Engineer: One glutamate on a target helix meets four residues of this nanobody's CDR2. The target is a Retrotransposon Copia-like N-terminal domain-containing protein from Botrytis, possibly just one domain of it.

Target: MDSEISFIPEALKGRSNYMEWKYRSEIYLGINGFMTYIDGTEAPPNKALYTNSKGEFLSRELAITYNDNLSEYHRDERKALGAVQSITSSDLVGRFMDKKTAKDLWDSINKVYGESFTK

Starting nanobody: QVQLQESGGGLVQAGGSLRLSCAASERLNLLKRVGWFRQGPGKEREFAAAISRSGAYTYYADSVKGRFTISRDNDKNTVYLQMNSLKPDDTAVYYCAAERTGKGGVYFREESYDYWGQGTQVTVSS

The two are predicted to dock like this:
Amino acid sequence: MDSEISFIPEALKGRSNYMEWKYRSEIYLGINGFMTYIDGTEAPPNKALYTNSKGEFLSRELAITYNDNLSEYHRDERKALGAVQSITSSDLVGRFMDKKTAKDLWDSINKVYGESFTK
Amino acid sequence: QVQLQESGGGLVQAGGSLRLSCAASERLNLLKRVGWFRQGPGKEREFAAAISRSGAYTYYADSVKGRFTISRDNDKNTVYLQMNSLKPDDTAVYYCAAERTGKGGVYFREESYDYWGQGTQVTVSS
């Protein structure tokens, strides 16, 4: 996939740049098609569309289609994860190393830094 | 919503070539699969070709395999259908269709595609 990446936002450094970071990063992730892997829009293909009630594929063509769709999903999800990592400073990425998906990483960052809007 | 616009149709002699274009109003990386369907005179619309979001997987109806090539150019936000060795039976209105995000449908089924263009006429004379 050849997508144009316009500007990568300044990496999150902490609370000091969180508000500007979030604004710019949501635009960046949205323009590049990564936000749908974060907001729950994308999911792995539903195997039930390709199989009978016993879980057997209805045809070889449908089995191939399912596996192709699954491979596409994983490829794009990994790119989304990499994109969120690239906008998080190396100091902070270490704190979230157990987050294995773009959604988990994004949600965890915003939970840590997004809950402090009060004075 | 996504708008799709086909172009490149026209009249061509049998054995000739045409290149169809499908321009999208959204970036292609915000769509999933893009496909081409065609409807000949007095016939039902049928699947012709499709390309996955990444471009890694292409699919063709048996009737066009080896003669048609689907491709995508994300920089130009366009999907192409190169049609070679055209036959009179290829005469049809060709429709571009795109699958929305969050959908993992089956490439040859019309219900898998959420956005459709208005079509472009291809006429192959003998």

Analyst: That is target Glu72, contacted by binder Ser52, Arg53, Ser54 and Tyr57. Numbering runs sequentially along each chain, without an antibody scheme. Every structure and binding outcome here is a computer prediction, and nothing is measured.

Engineer: Suppose someone swaps in Leu30Ile/Tyr107Arg/Phe108Gln. Binder Leu30 grazes target Gly30, Ile31 and Gly33, while Tyr107 rests on target Thr65 and Phe108 on Glu61. Is that an upgrade?

Analyst: No, a predicted downgrade. Arg107 gains a salt bridge to target Asp68 and Gln108 a hydrogen bond to Thr65, while Ile30 has no steady partner. The pose shifts and CDR2 loses contacts with Glu72, which may outweigh the gains.

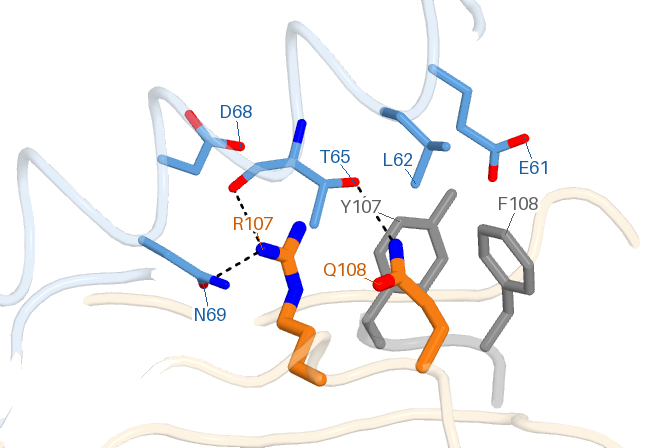
Tyr107Arg and Phe108Gln, old side chains gray and new ones orange, with target Glu61, Thr65 and Asp68 in blue. Throughout, dashed lines are the polar contacts of just the one model drawn; the description keeps to bonds found in a majority of the models.

Engineer: Does Asn29Gly/Tyr59Gly improve binding? Binder Asn29 brushes the target around Asn32, and Tyr59 hydrogen-bonds to target Asp68.

Analyst: No, predicted binding is far worse, and no reliable pose emerges. Glycine removes the group that bonds to Asp68 and may loosen both loops.

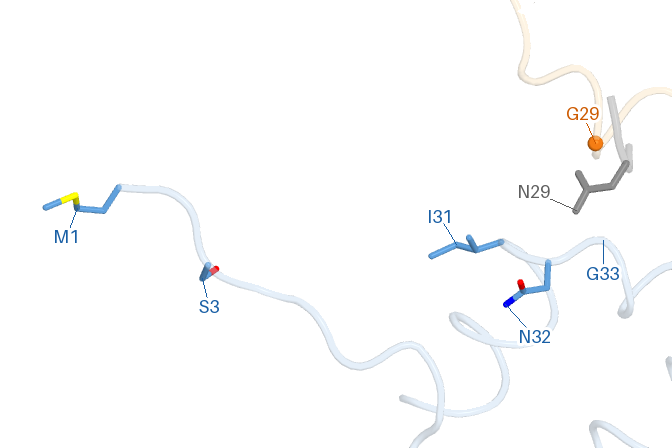
Asn29Gly near target Ile31, Asn32 and Gly33.

Engineer: Does Leu30Val/Gly102Ala/Phe108Glu bind more or less avidly than the running best? Besides Leu30 and Phe108, it changes Gly102, whose backbone bonds to target Glu42.

Analyst: Far less avidly, by prediction, with no trustworthy pose. Alanine might strain the backbone, or Glu108 might repel target Glu61.

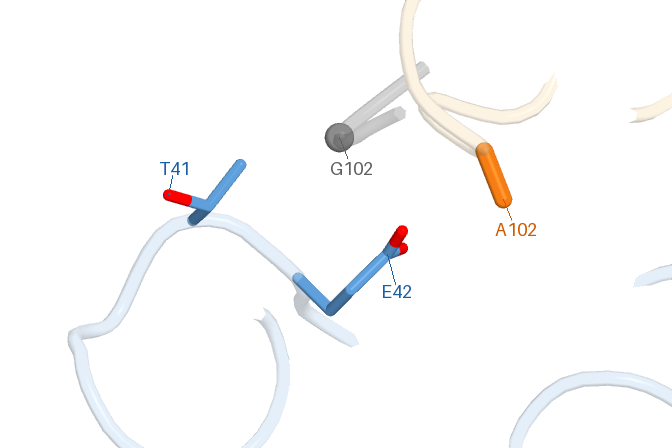
Gly102Ala laid onto the earlier pose, beside target Thr41 and Glu42.

Engineer: Would Arg27Gln/Ser52Tyr/Thr101Leu be an upgrade? Arg27 leans on target Ile31, Ser52 hydrogen-bonds to Glu72, and Thr101 touches Thr36.

Analyst: No, a large predicted downgrade, and the binder's placement becomes uncertain. Tyrosine may be too bulky so close to Glu72, though the other mutations could contribute.

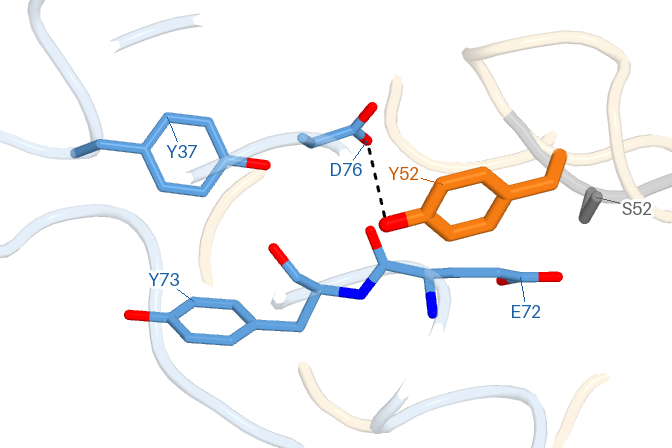
Ser52Tyr with target Tyr37, Glu72, Tyr73 and Asp76.

Engineer: Does Ser52Ala/Gly105Asp/Tyr107Pro bind better? Ser52 bonds to target Glu72, the Gly105 backbone to Asn69, and Tyr107 lies against Thr65.

Analyst: No, computed binding falls sharply. Ala52 still touches Glu72 but loses the hydrogen bond. Asp105 reaches target Asn46, Leu49 and Tyr50, and Pro107 keeps Thr65, yet binder Arg53, Gly102 and Gly104 lose backbone bonds. Replacing a glycine and adding a proline may distort CDR3.

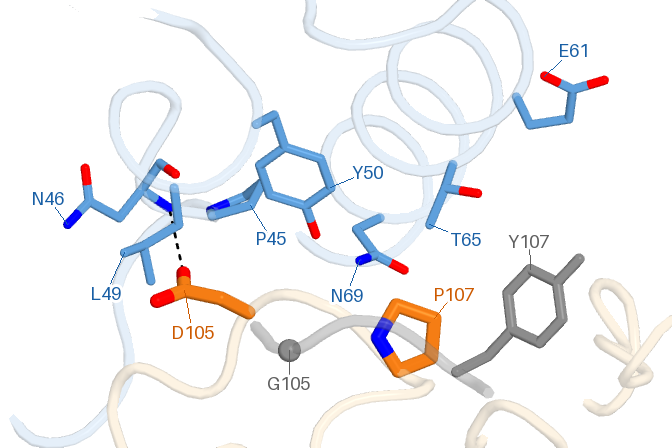
Gly105Asp and Tyr107Pro with target Leu49, Tyr50, Thr65 and Asn69.

Engineer: Is Lys103Glu/Phe108Trp more or less avid than the running best, still the starting design? Lys103 has no steady contact, and Phe108 sits on target Glu61.

Analyst: More avid, as modelled, so it becomes the running best. Trp108 covers target Leu62 as well as Glu61, while Glu103 only skims the stretch around Pro45. The larger ring plausibly buries more surface, but the charge reversal could also matter.

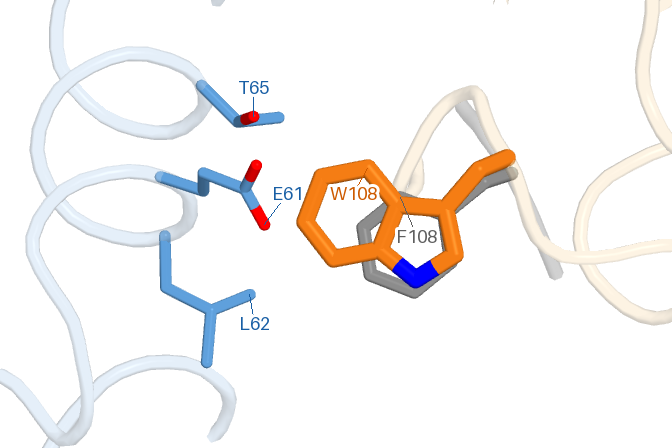
Phe108Trp beside target Glu61, Leu62 and Thr65.

Engineer: Suppose Leu30Ala/Tyr59His goes in. Leu30 now touches target Asn32, and Tyr59 both bonds to and rests against Asp68. An upgrade?

Analyst: No, a steep predicted downgrade. His59 keeps the hydrogen bond without the packing, and Ala30 has no lasting contact. Both smaller side chains probably leave surface uncovered.

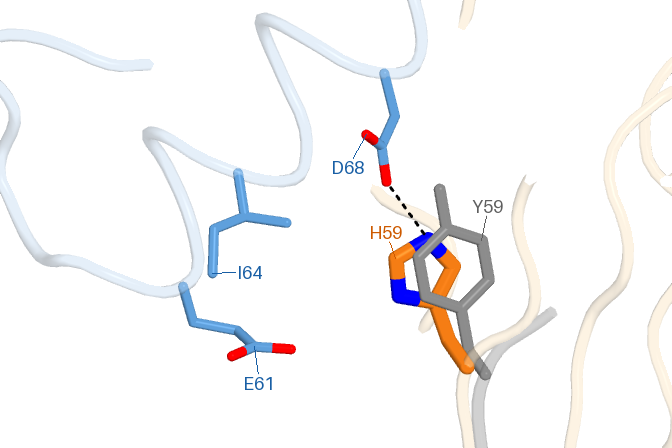
Tyr59His with target Glu61, Ile64 and Asp68.

Engineer: Does Arg53Gly/Tyr57Gly help binding? Arg53 forms a salt bridge with target Asp76 and a backbone bond to Glu72, and Tyr57 lies across Asp68, Ser71 and Glu72.

Analyst: No, it is expected to bind far worse. Gly53 loses contact, Gly57 merely grazes target Arg75, and binder Ser54 and Tyr59 lose hydrogen bonds too. The two large side chains seem to brace CDR2 against the helix.

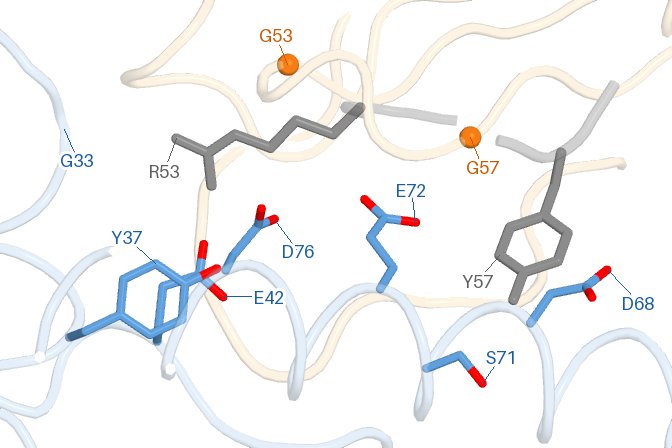
Arg53Gly and Tyr57Gly with target Asp68, Ser71, Glu72 and Asp76.

Engineer: How avid is Gly104Tyr/Val106Ile next to the running best? Gly104 now only brushes target Tyr50 and Asn69, and Val106 sits against Tyr50 and Leu62.

Analyst: More avid in the prediction, and both mutations carry forward. Tyr104 settles against target Asn69, Glu72 and Tyr73 and hydrogen-bonds to Asp76, while Ile106 keeps valine's partners. Binder Tyr57 also gains a bond to target Ser71. The new ring likely fills unused space, though isoleucine may help too.

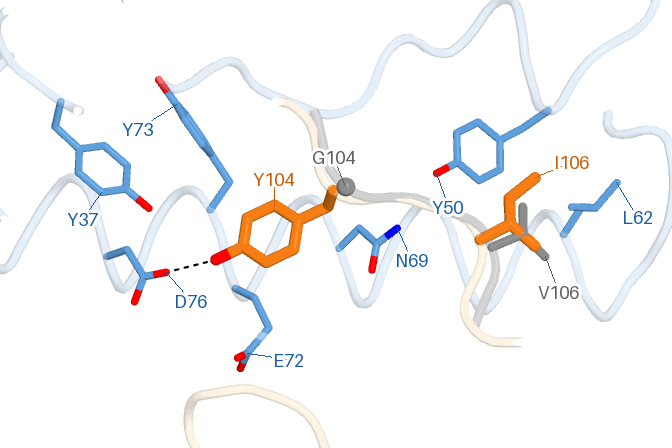
Gly104Tyr and Val106Ile with target Tyr50, Leu62, Asn69, Tyr73 and Asp76.

Engineer: Would swapping in Ser54Gly/Trp108Phe be an upgrade? Ser54 bonds to target Glu72 through backbone and side chain and touches Arg75, while Trp108 spans Glu61 and Leu62.

Analyst: No, a computed downgrade. Gly54 retains only the backbone bond and Phe108 only Leu62. That suggests the hydroxyl, the larger ring or both are useful.

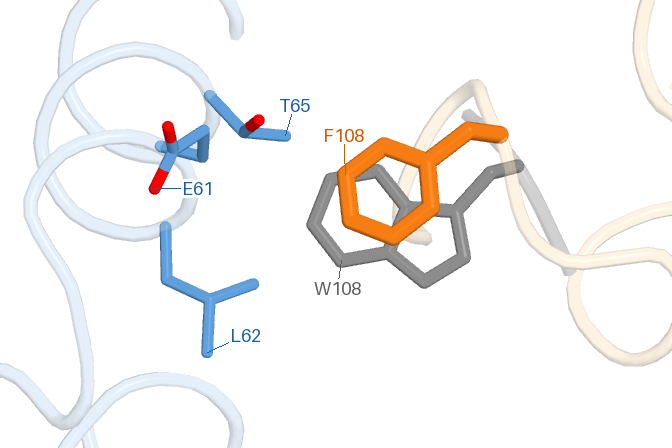
Trp108Phe beside target Glu61, Leu62 and Thr65.

Engineer: Does Asn29Ile/Ala56Ile/Thr101Pro make it bind better? At this stage Asn29 has no steady partner, Ala56 skims target Glu72 and Arg75, and Thr101 skims Thr41 and Glu42.

Analyst: Yes, predicted binding goes up, making this the running best. Ile29 meets target Asn32, Ile56 meets Arg75, and Pro101 meets Thr36. Binder Gly102 regains its bond to target Glu42, although Tyr104 loses its bond to Asp76. The isoleucines probably cover the carbon portions of polar side chains, and proline may steady CDR3.

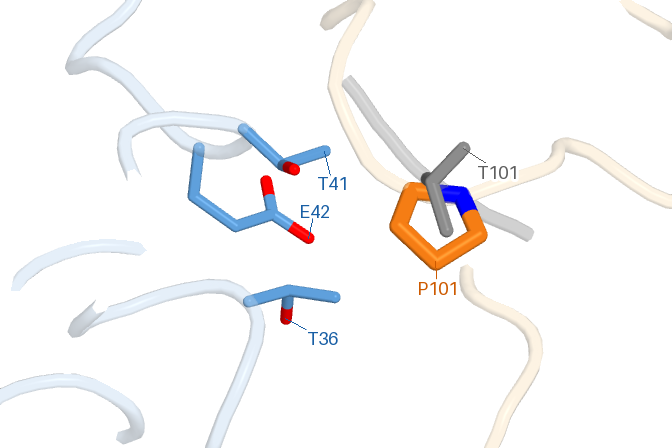
Thr101Pro with target Thr36, Thr41 and Glu42.

Engineer: Ile56Gln/Pro101Lys replaces the residues lying on target Arg75 and Thr36. Is that variant more or less avid?

Analyst: Less avid, as computed. Gln56 hardly reaches target Glu72, Lys101 finds no stable partner, and binder Gly102 loses its bond to Glu42. Flexible polar side chains appear to fit these spots less well.

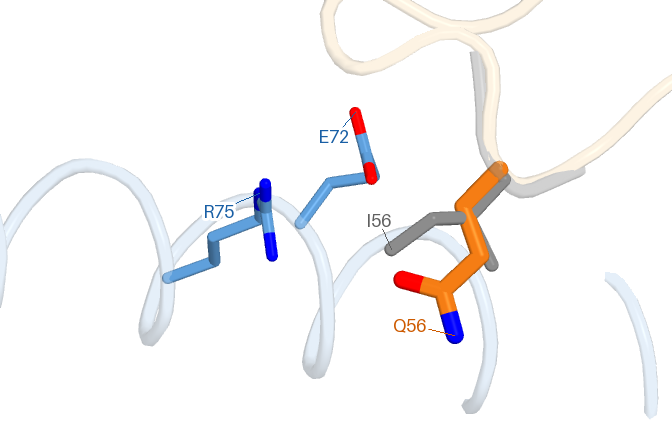
Ile56Gln near target Glu72 and Arg75.

Engineer: Suppose the change is Ser54Asp/Gly102Arg, where Ser54 bonds to target Glu72 and the Gly102 backbone to Glu42. Is it an upgrade?

Analyst: No, a major predicted downgrade, with no dependable pose to inspect. Aspartate could repel Glu72, and position 102 may not tolerate a side chain, which would also fit the Gly102Ala variant.

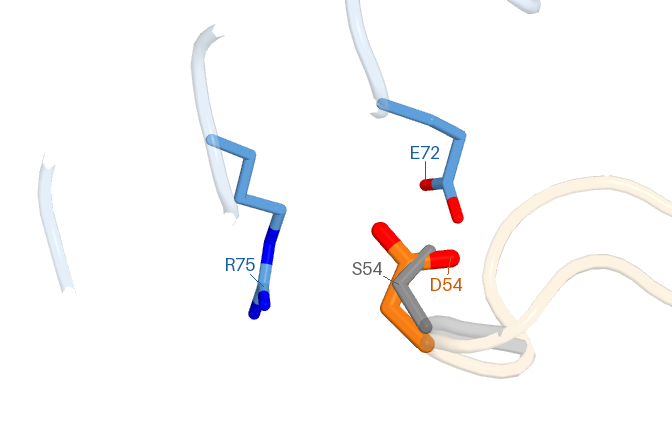
Ser54Asp laid onto the earlier pose, beside target Glu72 and Arg75.

Engineer: Does Leu30Asn/Trp108Ile strengthen binding? Leu30 now rests on target Ile31, and Trp108 on Glu61 and Leu62.

Analyst: No, modelled binding is worse. Asn30 only grazes target Gly30, and Ile108 only Glu61. Lost nonpolar packing at either site is the likely cost.

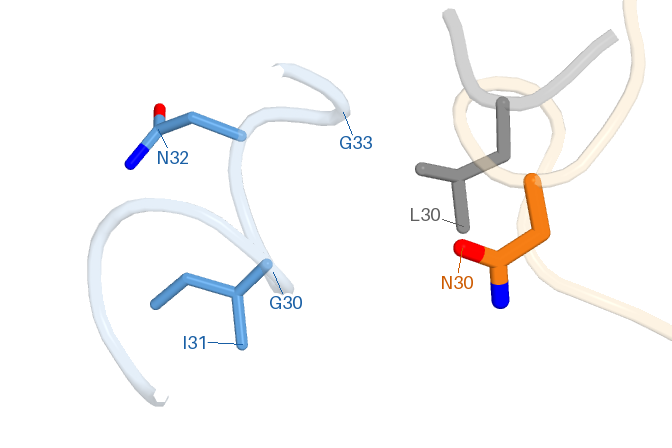
Leu30Asn with target Gly30, Ile31 and Asn32.

Engineer: Does Leu30Asn/Tyr107Arg/Arg109Leu bind more or less avidly than the running best? Leu30 touches target Ile31, Tyr107 touches Thr65, and Arg109 has no steady contact.

Analyst: Less avidly, by prediction. Asn30 again gives up Ile31, and Leu109 finds no partner. Arg107 forms a salt bridge with target Asp68, but binder Arg53 trades target Asp76 for Glu42, and CDR2 loses backbone bonds to Glu72. Both Tyr107Arg variants lose those bonds, so the arginine may pull CDR2 out of place.

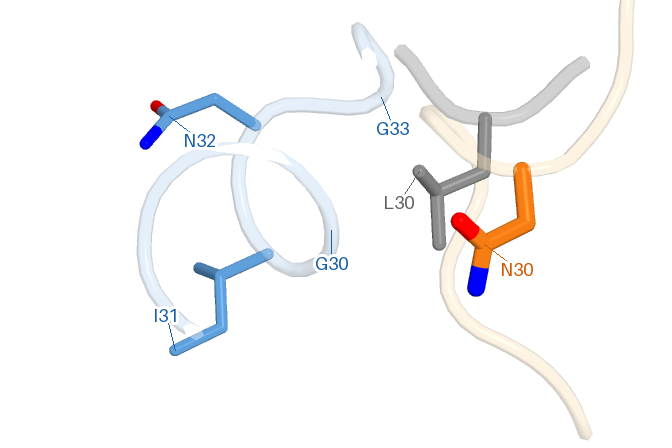
Leu30Asn beside target Gly30, Ile31, Asn32 and Gly33.

Engineer: Would Tyr57Asn/Ile106Asp be an upgrade? Tyr57 covers target Asp68, Ser71 and Glu72, and Ile106 covers Tyr50 and Leu62.

Analyst: No, a large predicted downgrade. Asn57 scarcely reaches Glu72, and Asp106 makes no steady contact. Asparagine probably cannot replace the ring's broad face, and a charge is ill suited to that hydrophobic patch.

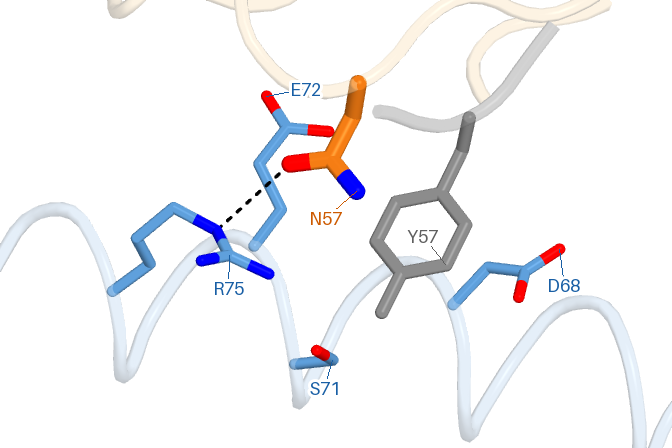
Tyr57Asn with target Asp68, Ser71, Glu72 and Arg75.

Engineer: Which design comes out best overall?

Analyst: The one carrying Asn29Ile/Ala56Ile/Thr101Pro/Lys103Glu/Gly104Tyr/Val106Ile/Phe108Trp. It is predicted to bind far better than the start, with a confidently modelled interface.

Final nanobody: QVQLQESGGGLVQAGGSLRLSCAASERLILLKRVGWFRQGPGKEREFAAAISRSGIYTYYADSVKGRFTISRDNDKNTVYLQMNSLKPDDTAVYYCAAERPGEYGIYWREESYDYWGQGTQVTVSS

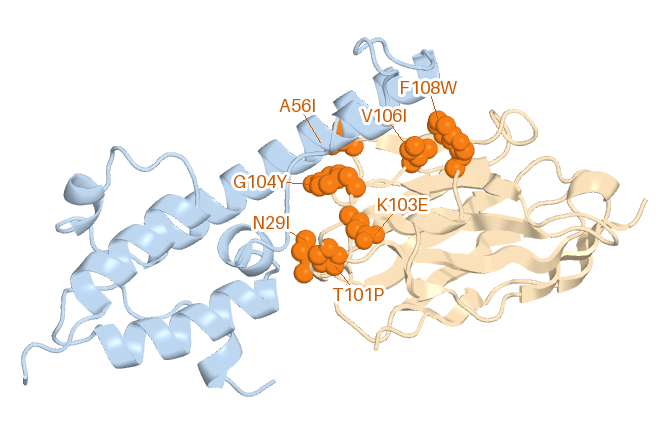
The final complex, target pale blue and binder pale orange, with side chains that differ from the start as orange spheres.

Engineer: What does this target want from a binder?

Analyst: Every variant combines mutations, so preferences at single positions are inferences. The predictions favor keeping CDR2 matched to the target's acidic helix face: small serines at binder positions 52 and 54 beside Glu72, Arg53 paired with Asp76, and tyrosines at 57 and 59 over Asp68.

Around that core they favor more packing. In CDR3 that means an aromatic at 104 against target Asn69 and Tyr73, a branched hydrophobe at 106 on Tyr50 and Leu62, tyrosine at 107 on Thr65, and tryptophan at 108 across Glu61 and Leu62. Nonpolar residues suit binder positions 29, 30, 56 and 101, while glycines at 102 and 105 supply backbone bonds to target Glu42 and Asn69.

The predictions disfavor shrinking the large contact residues, crowding binder positions 52 and 102, placing acids beside target glutamates or the hydrophobic patch, and gaining a salt bridge at the expense of CDR2's hold on Glu72.